The target was 16S rRNA (guanine(966)-N(2))-methyltransferase RsmD, from Actinomycetota.

Target sequence: MTRIIGGIAGSIKLASPAKVTRPTSDRIREAIFNRLEARTELDEITVLDLYAGTGALGLEAVSRGAAKCILVEKDSKAAVICIKNAQQVLAALEKAKLEPDVQVANKSVASFLASTNQSFDLVFIDPPYEVENQEITENLTQLIPHLAEFATVMVERSSRSGDFQIPAGLSLDSQKTYGDTEIFWLSAD

Starting minibinder sequence: MIKSLKEFAEDAIAAKEKAEREGKPALYITVLGDGKTPTVRLDISLDSLREALAEIEEEINAQQ

In silico complex, binder last:
């Protein structure tokens, strides 16, 4: 069961597809956000969740203070699920008198990155495991012009996916393994 | 109030149809259905919403 873990919307259950292939677990998402909060302030940042799925990563950041979040999901049904989840999180935040700007974009990652004019402070890249490493590198390359100063990029991969190439303009700050999942923390140069 | 995924998709389609009739560039769904903030901005086409609804209905029918 996927749920928001912390922040104002903590404990809200998120709708998910009947068939779930590889969601980030609550335990891994908790570890991700423990690290983020130890290193940076999430208040007032702009978040991008590429391959959003249910929106769990981006919506967690919203619950913890992000002012803006764009959730990118190319599958139409998954995008509708993501929209519903965003509405639930915003309902909780509205009770606390907060009105973050949350957008769901039903586009491929490549199409979104080609058309956006926005800058992002925090980017999640958590693709389905069948996405090839070359696509990850291409996403990162396209992403670089849209990174704000001091932006953080997180890439989640299966430990069995091998290495993706990090393009010039990004640096690997750390890499952590949680069971079969690897989390890569990148920063803009 | 928790809407079913089908009801939610239907409401989104209706909101998008209304926005298009009124010449508005973006679709917003309000949290409480009152037509005010907070909202979720939707960058999704009417065709995609209808495709999603059809898929949802197919899954419901398959479970009967």

All structures and outcomes here were computed rather than measured, with each edit's effect inferred from a prediction of the interface.

The first design carried F8V, in the binder's first helix, where the phenylalanine had rested against I83, K84 and Q87 of a target helix. My read on F8V was a gain in predicted affinity over the start, and it became the current lead. The valine kept target I83 and K84 and traded Q87 for V80, while binder L5 also reached V80 and K84. A smaller hydrophobic side chain probably let the two helices fit together better.

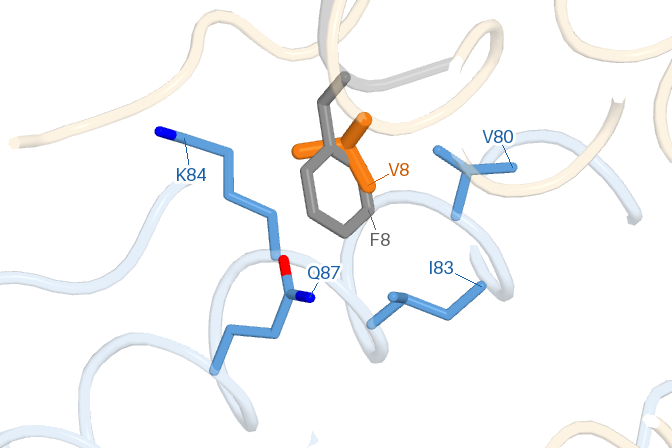
F8V, with the old side chain in gray, the new one in orange and target V80, I83, K84 and Q87 in blue. These views use one predicted model apiece and draw its polar contacts as dashes; the text follows the consensus of the predictions, so the two can differ.

The next design combined P38I, in the binder's second strand, with A52S and I56L in its second helix. P38 had no consistent partner, A52 lay against target S76 and K77, and I56 against K77. With these edits, affinity was predicted to fall sharply, so the current lead stayed. I38 met target I83, A86, Q87 and L90, S52 kept only S76, and L56 remained on K77. The added packing did not explain the loss, and no edit could be singled out.

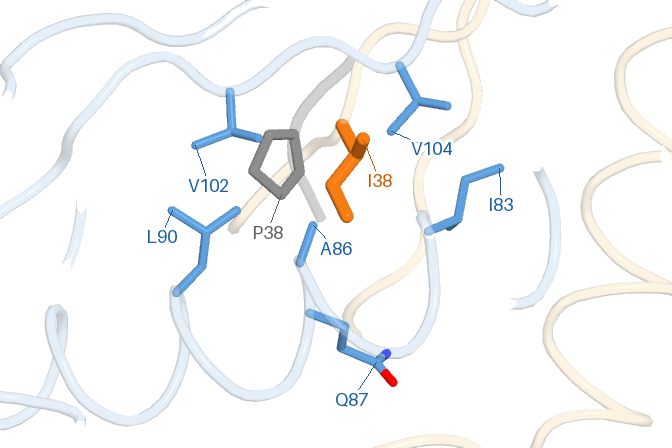
P38I near target I83, A86, Q87, L90, V102 and V104, with the old binder laid onto the new pose.

K36G removed a side chain from the binder's second strand that had no stable contact with the target. For this variant, predicted binding persisted essentially unchanged, and the edit was not kept. The glycine found no partner either, so the position appeared to contribute little in this setting.

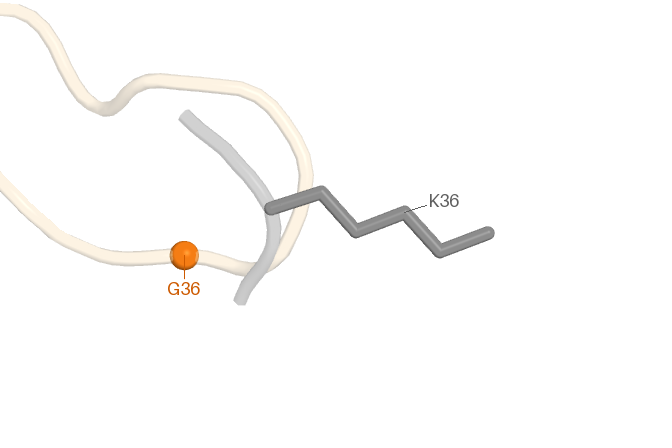
K36G, with the old binder laid onto the new pose and no target residue close enough to draw.

S4T, V40I and L42I came together. Binder S4, in a loop, grazed target K84; on the second strand, V40 touched target A86 and Q87, and L42 touched I83. I read the prediction as no real difference, and the current lead stood. Those contacts all survived, I40 added target L90, and binder V31 reached Q87, L90 and A91. These conservative swaps seemed to preserve the fit without improving it.

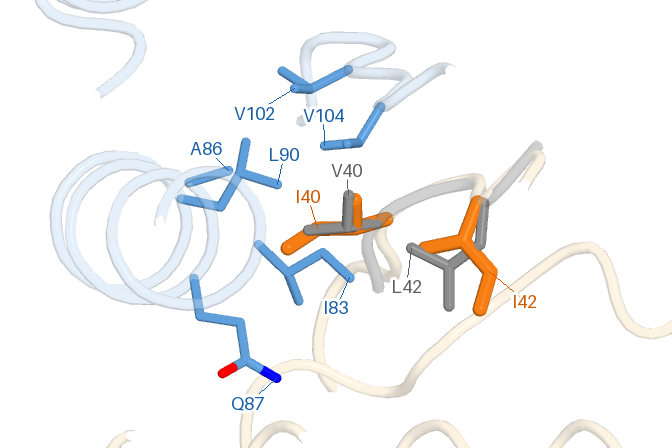
V40I and L42I beside target I83, A86, Q87, L90, V102 and V104.

Another design carried P38Q, I44Y and A52Q. Binder P38 had no regular contact, loop residue I44 sat against target I83 and N106, and A52 against S76 and K77. With this combination, the binder's affinity was expected to drop steeply, and it was set aside. The binder could not be placed reliably on the target. Tyrosine may have been too bulky at position 44, but the two glutamines could also have been responsible.

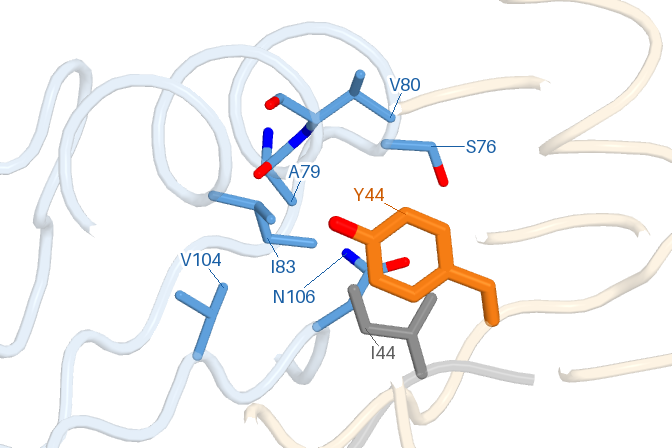
I44Y among target S76, A79, V80, I83, V104 and N106.

L49Y changed a leucine in the binder's second helix that only brushed target V80. For the L49Y variant, modelled binding deteriorated severely against the current lead. No dependable bound arrangement emerged, so contacts could not explain the result. One possibility was that the larger ring and its hydroxyl disturbed the packing of the binder's own helices.

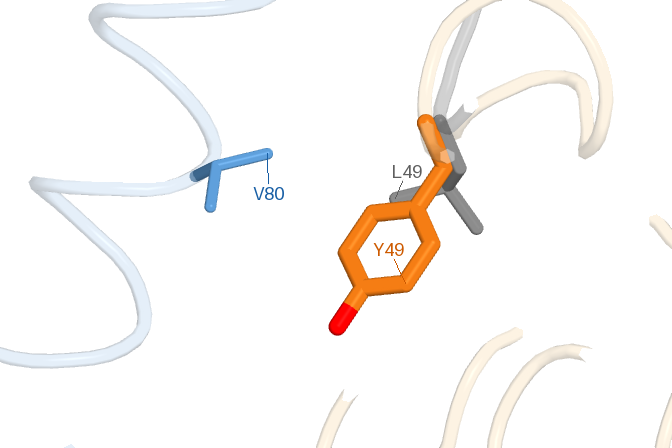
L49Y next to target V80.

D43Y, I56Y and E59Q were applied together. Binder D43, on the second strand, formed backbone hydrogen bonds with target V104 and N106, touched A105 and made a salt bridge to K107. Binder I56 and E59 both leaned on target K77, E59 through a salt bridge as well. My read here was a large loss in predicted affinity, and the edits were dropped. The bound position became uncertain. Removing both acidic partners of the target's lysines was a plausible cause, though inseparable from the bulk of the tyrosines.

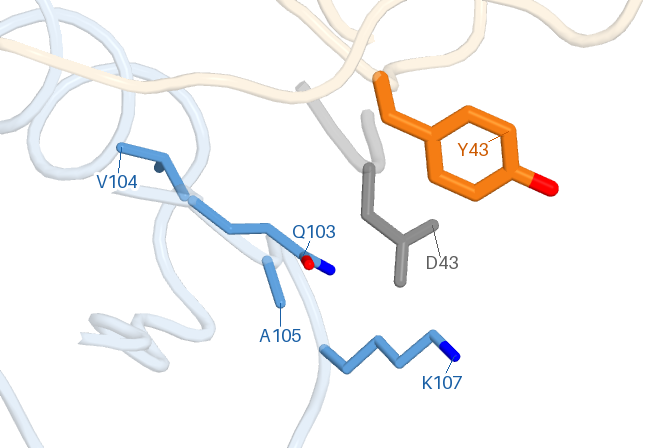
D43Y near target Q103, V104, A105 and K107, with the variant laid onto the earlier design's pose.

T39V replaced a hydroxyl with a methyl group on the binder's second strand, where the threonine just reached target L90. With T39V, affinity was predicted to hold steady, and the current lead was retained. The valine settled more fully against L90, a sensible hydrophobic pairing that was apparently too marginal to matter.

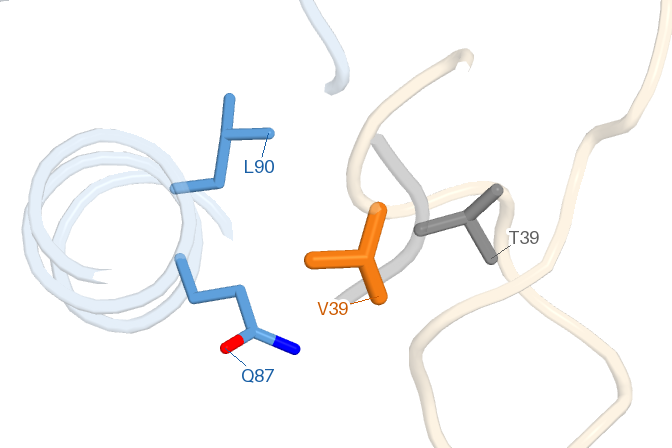
T39V beside target Q87 and L90.

The following design joined L5K, D43I and I44T. Binder L5, in the first helix, covered target V80, I81 and K84; D43 paired with the target's strand and K107; and I44 touched I83 and N106. For this variant, computed binding deteriorated greatly, and it was not kept. It had no trustworthy placement. A charge in a hydrophobic patch, a missing acid and a smaller, more polar loop residue could each have contributed.

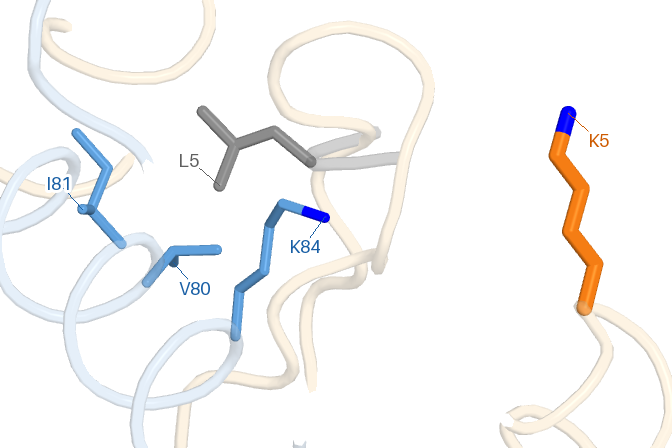
L5K near target V80, I81 and K84, with the variant laid onto the earlier design's pose.

V8N, V31N and L42T made three hydrophobic binder positions polar. V8 lay on target V80, I83 and K84, first-strand V31 skimmed Q87, and L42 met I83. I read this set as a heavy loss in predicted affinity relative to the current lead. N8 gave up target V80 and I83 and hydrogen-bonded to Q87, N31 had no lasting contact, and T42 kept I83 while bonding to the V104 backbone. Binder D43 lost its backbone pairing with target V104 and N106. The new hydrogen bonds probably could not repay the lost packing and strand pairing.

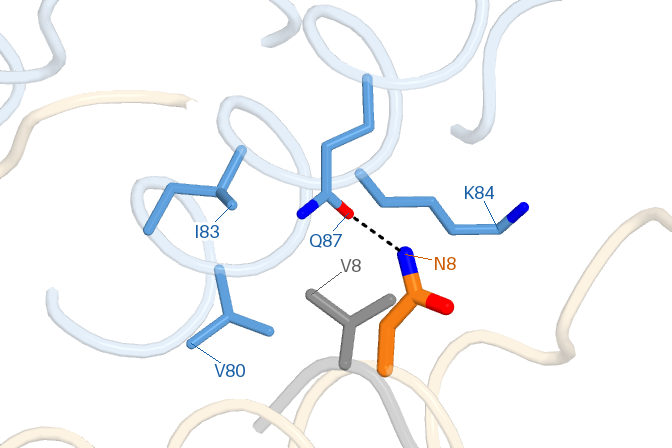
V8N beside target V80, I83, K84 and Q87.

E59R reversed a charge in the binder's second helix, where the glutamate had formed a salt bridge with target K77. When the binder carried E59R, its predicted affinity fell, so the glutamate stayed. The arginine put a positive charge close to that same lysine, and exchanging attraction for repulsion was the likely cause.

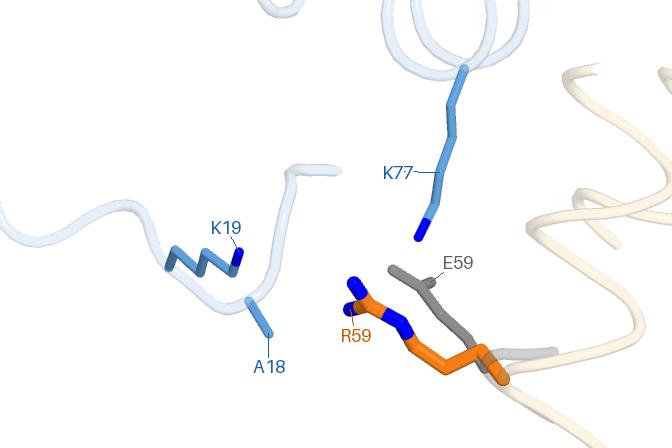
E59R with target A18, K19 and K77.

Next came E20D, Y28L and P38V, in the binder's first helix, first strand and second strand respectively. None of the old residues touched the target consistently. For this variant, predicted binding improved, and it became the current lead, with F8V still in place. V38 lay against target L90 and E94, L28 lightly touched I83 and Q87, and D20 stayed out of the interface. Binder T30 gained a hydrogen bond to target Q87, and binder K36 reached E94. Valine generally suits a strand better than proline and may have helped, but its share was not isolated.

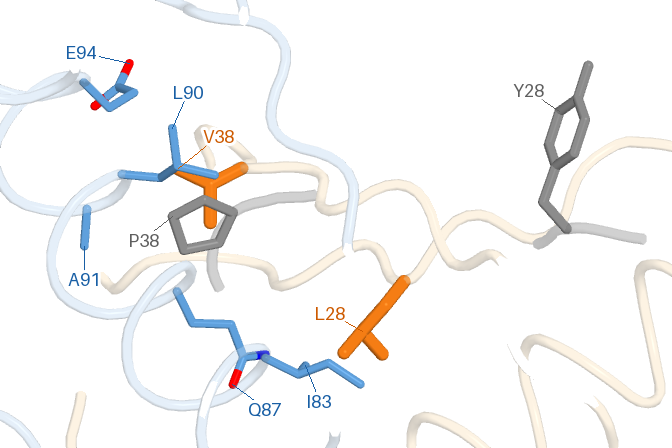
P38V and Y28L with target I83, Q87, L90, A91 and E94.

A12W enlarged a residue of the binder's first helix that had only glancing contact with target I83. My read on A12W was a large loss in predicted affinity, leaving the current lead in place. The tryptophan spread over target I83, K84 and Q87, but binder V8 lost V80 and I83, and binder L5 lost I81. The ring probably acted as a wedge, making its own contacts at its neighbours' expense.

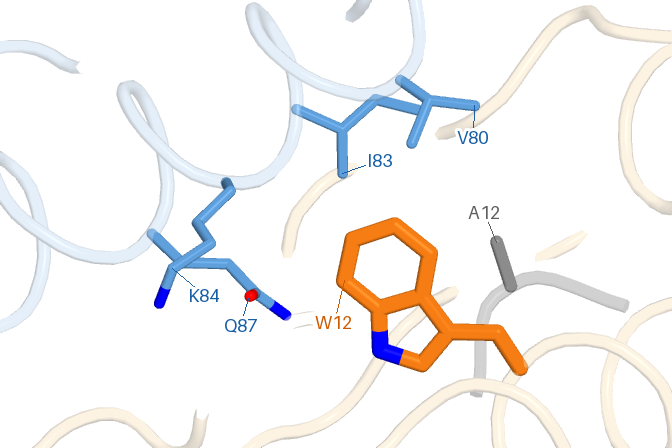
A12W beside target V80, I83, K84 and Q87.

A9M lengthened another alanine of that helix, at the edge of contact with target V80. With A9M, affinity was expected to fall, and the edit was not kept. The methionine pressed against V80, while binder V8 lost that partner and picked up target Q87. Here too, added bulk seemed to displace existing packing.

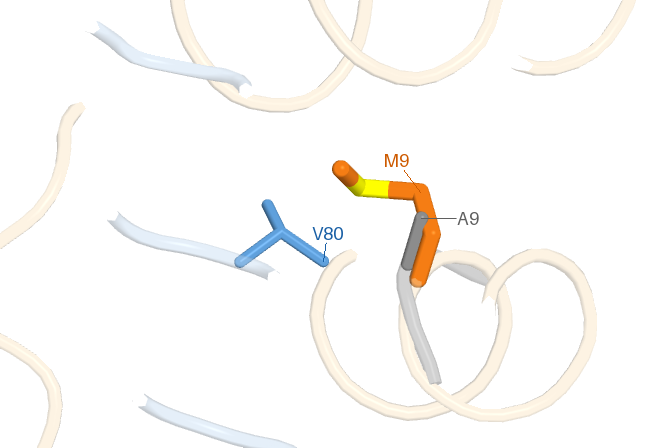
A9M next to target V80.

S48D altered a serine in the binder's second helix that hydrogen-bonded to target N106. For the S48D variant, modelled binding deteriorated sharply, and the serine was retained. The hydrogen bond vanished, and the aspartate ended up near the like charge of target E99, suggesting that the binder had shifted. The original site perhaps could not accommodate a larger, charged group.

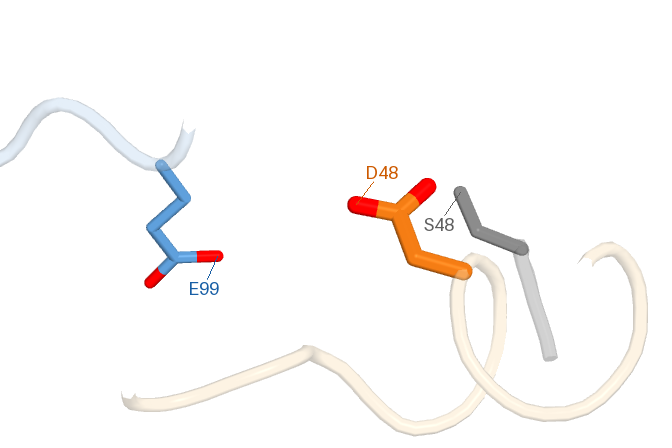
S48D near target E99, with the old binder laid onto the new pose.

D43G removed the binder side chain that touched target A105 and formed a salt bridge with K107, at a position whose backbone paired with V104 and N106. I read D43G as a major loss in predicted affinity against the current lead. No convincing binding pose remained. Glycine can still make backbone hydrogen bonds, so the missing side chain, a more flexible strand or both were the likely causes.

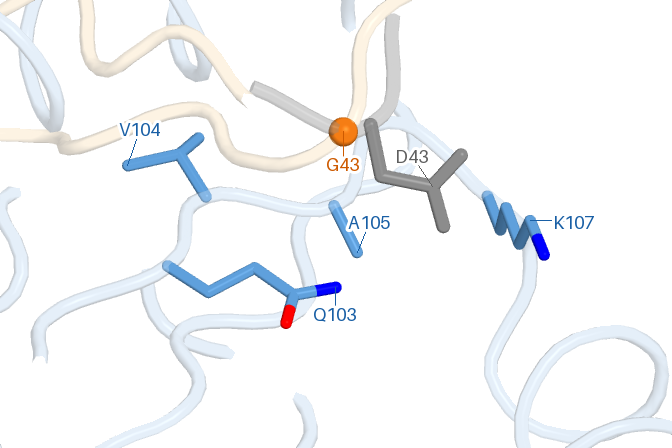
D43G near target Q103, V104, A105 and K107, with the variant laid onto the earlier design's pose.

K36G was then tried on the current lead, where this second-strand lysine now lay against target E94 and formed a salt bridge with it. With the binder carrying K36G, affinity was predicted to rise, and this design became the current lead. The glycine scarcely reached E94, binder E55 regained target K77, and binder V40 lost A86. These contacts did not explain the gain. Since the same edit had been neutral earlier, its effect seemed to depend on the surrounding sequence.

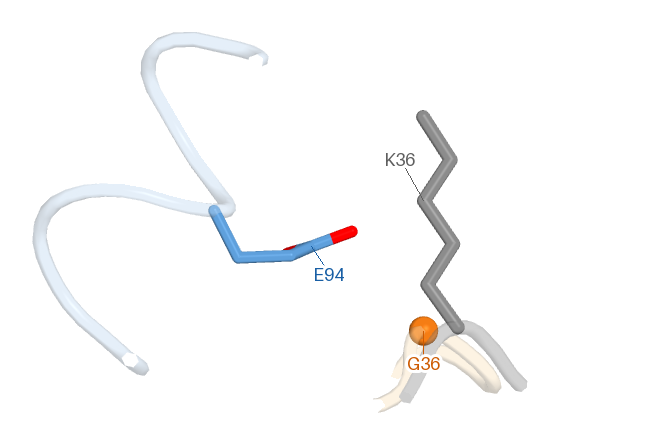
K36G beside target E94.

L42P replaced the binder leucine that rested on target I83, between the strand-pairing binder residues R41 and D43. For the L42P variant, predicted binding deteriorated drastically, and the current lead stood. The binder's position on the target was left unresolved. Proline lacks a backbone NH and restricts backbone angles, so it probably distorted the strand as well as removing the leucine's packing.

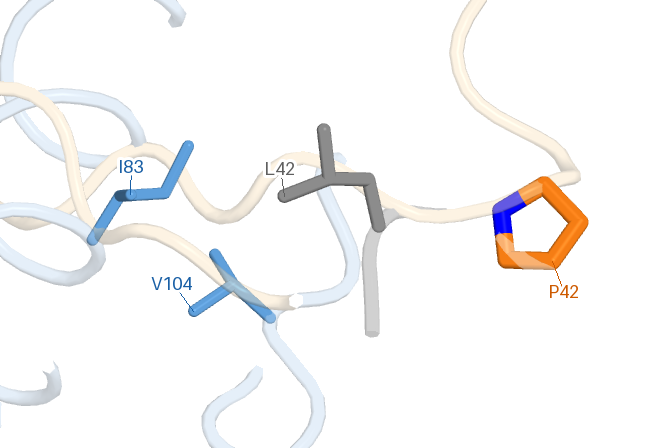
L42P near target I83 and V104, with the variant laid onto the earlier design's pose.

The best design overall carried F8V, E20D, Y28L, K36G and P38V, and was predicted to bind far better than the start, with a confidently modelled interface.

Its sequence: MIKSLKEVAEDAIAAKEKADREGKPALLITVLGDGGTVTVRLDISLDSLREALAEIEEEINAQQ

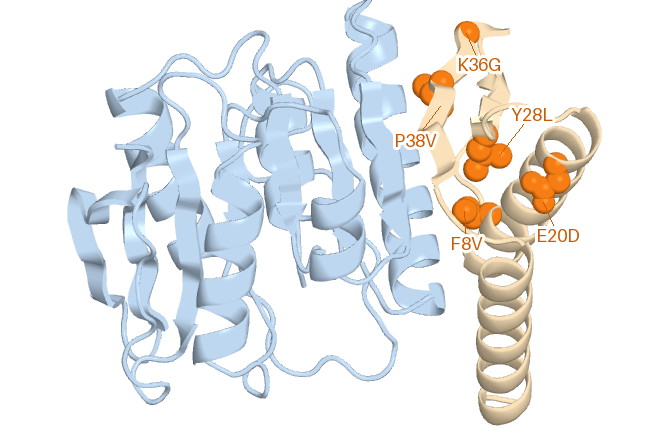
The whole final complex, with the target in pale blue, the binder in pale orange and side chains that differ from the start as orange spheres.

The predictions favored a binder that paired with the target's strand while covering the neighbouring helix. Binder R41 and D43 supplied backbone hydrogen bonds to target V102, V104 and N106, along with salt bridges to D101 and K107. Target I83 was suited by aliphatic partners: leucine or isoleucine at binder position 42, and isoleucine at 44. Against the target's V80 to K84 surface, the preferred binder residues were leucine at 5, a compact valine at 8 and small alanines at 9 and 12. Farther along that helix, hydrophobic binder L32 and V38 covered target L90, A91 and E94, with glycine favored at binder position 36 in that setting. Small hydroxyl side chains at binder positions 30 and 48 served target Q87 and N106, and an acid at 59 complemented target K77.

The predictions argued against bulk at binder positions 9 and 12, tyrosine at 49, proline at 42, glycine at 43, aspartate at 48 and a positive charge at 59. Designs that made several hydrophobic interface positions polar also fared poorly. Extra contacts alone were no guide to predicted affinity, especially when they displaced the helix packing or strand pairing already there.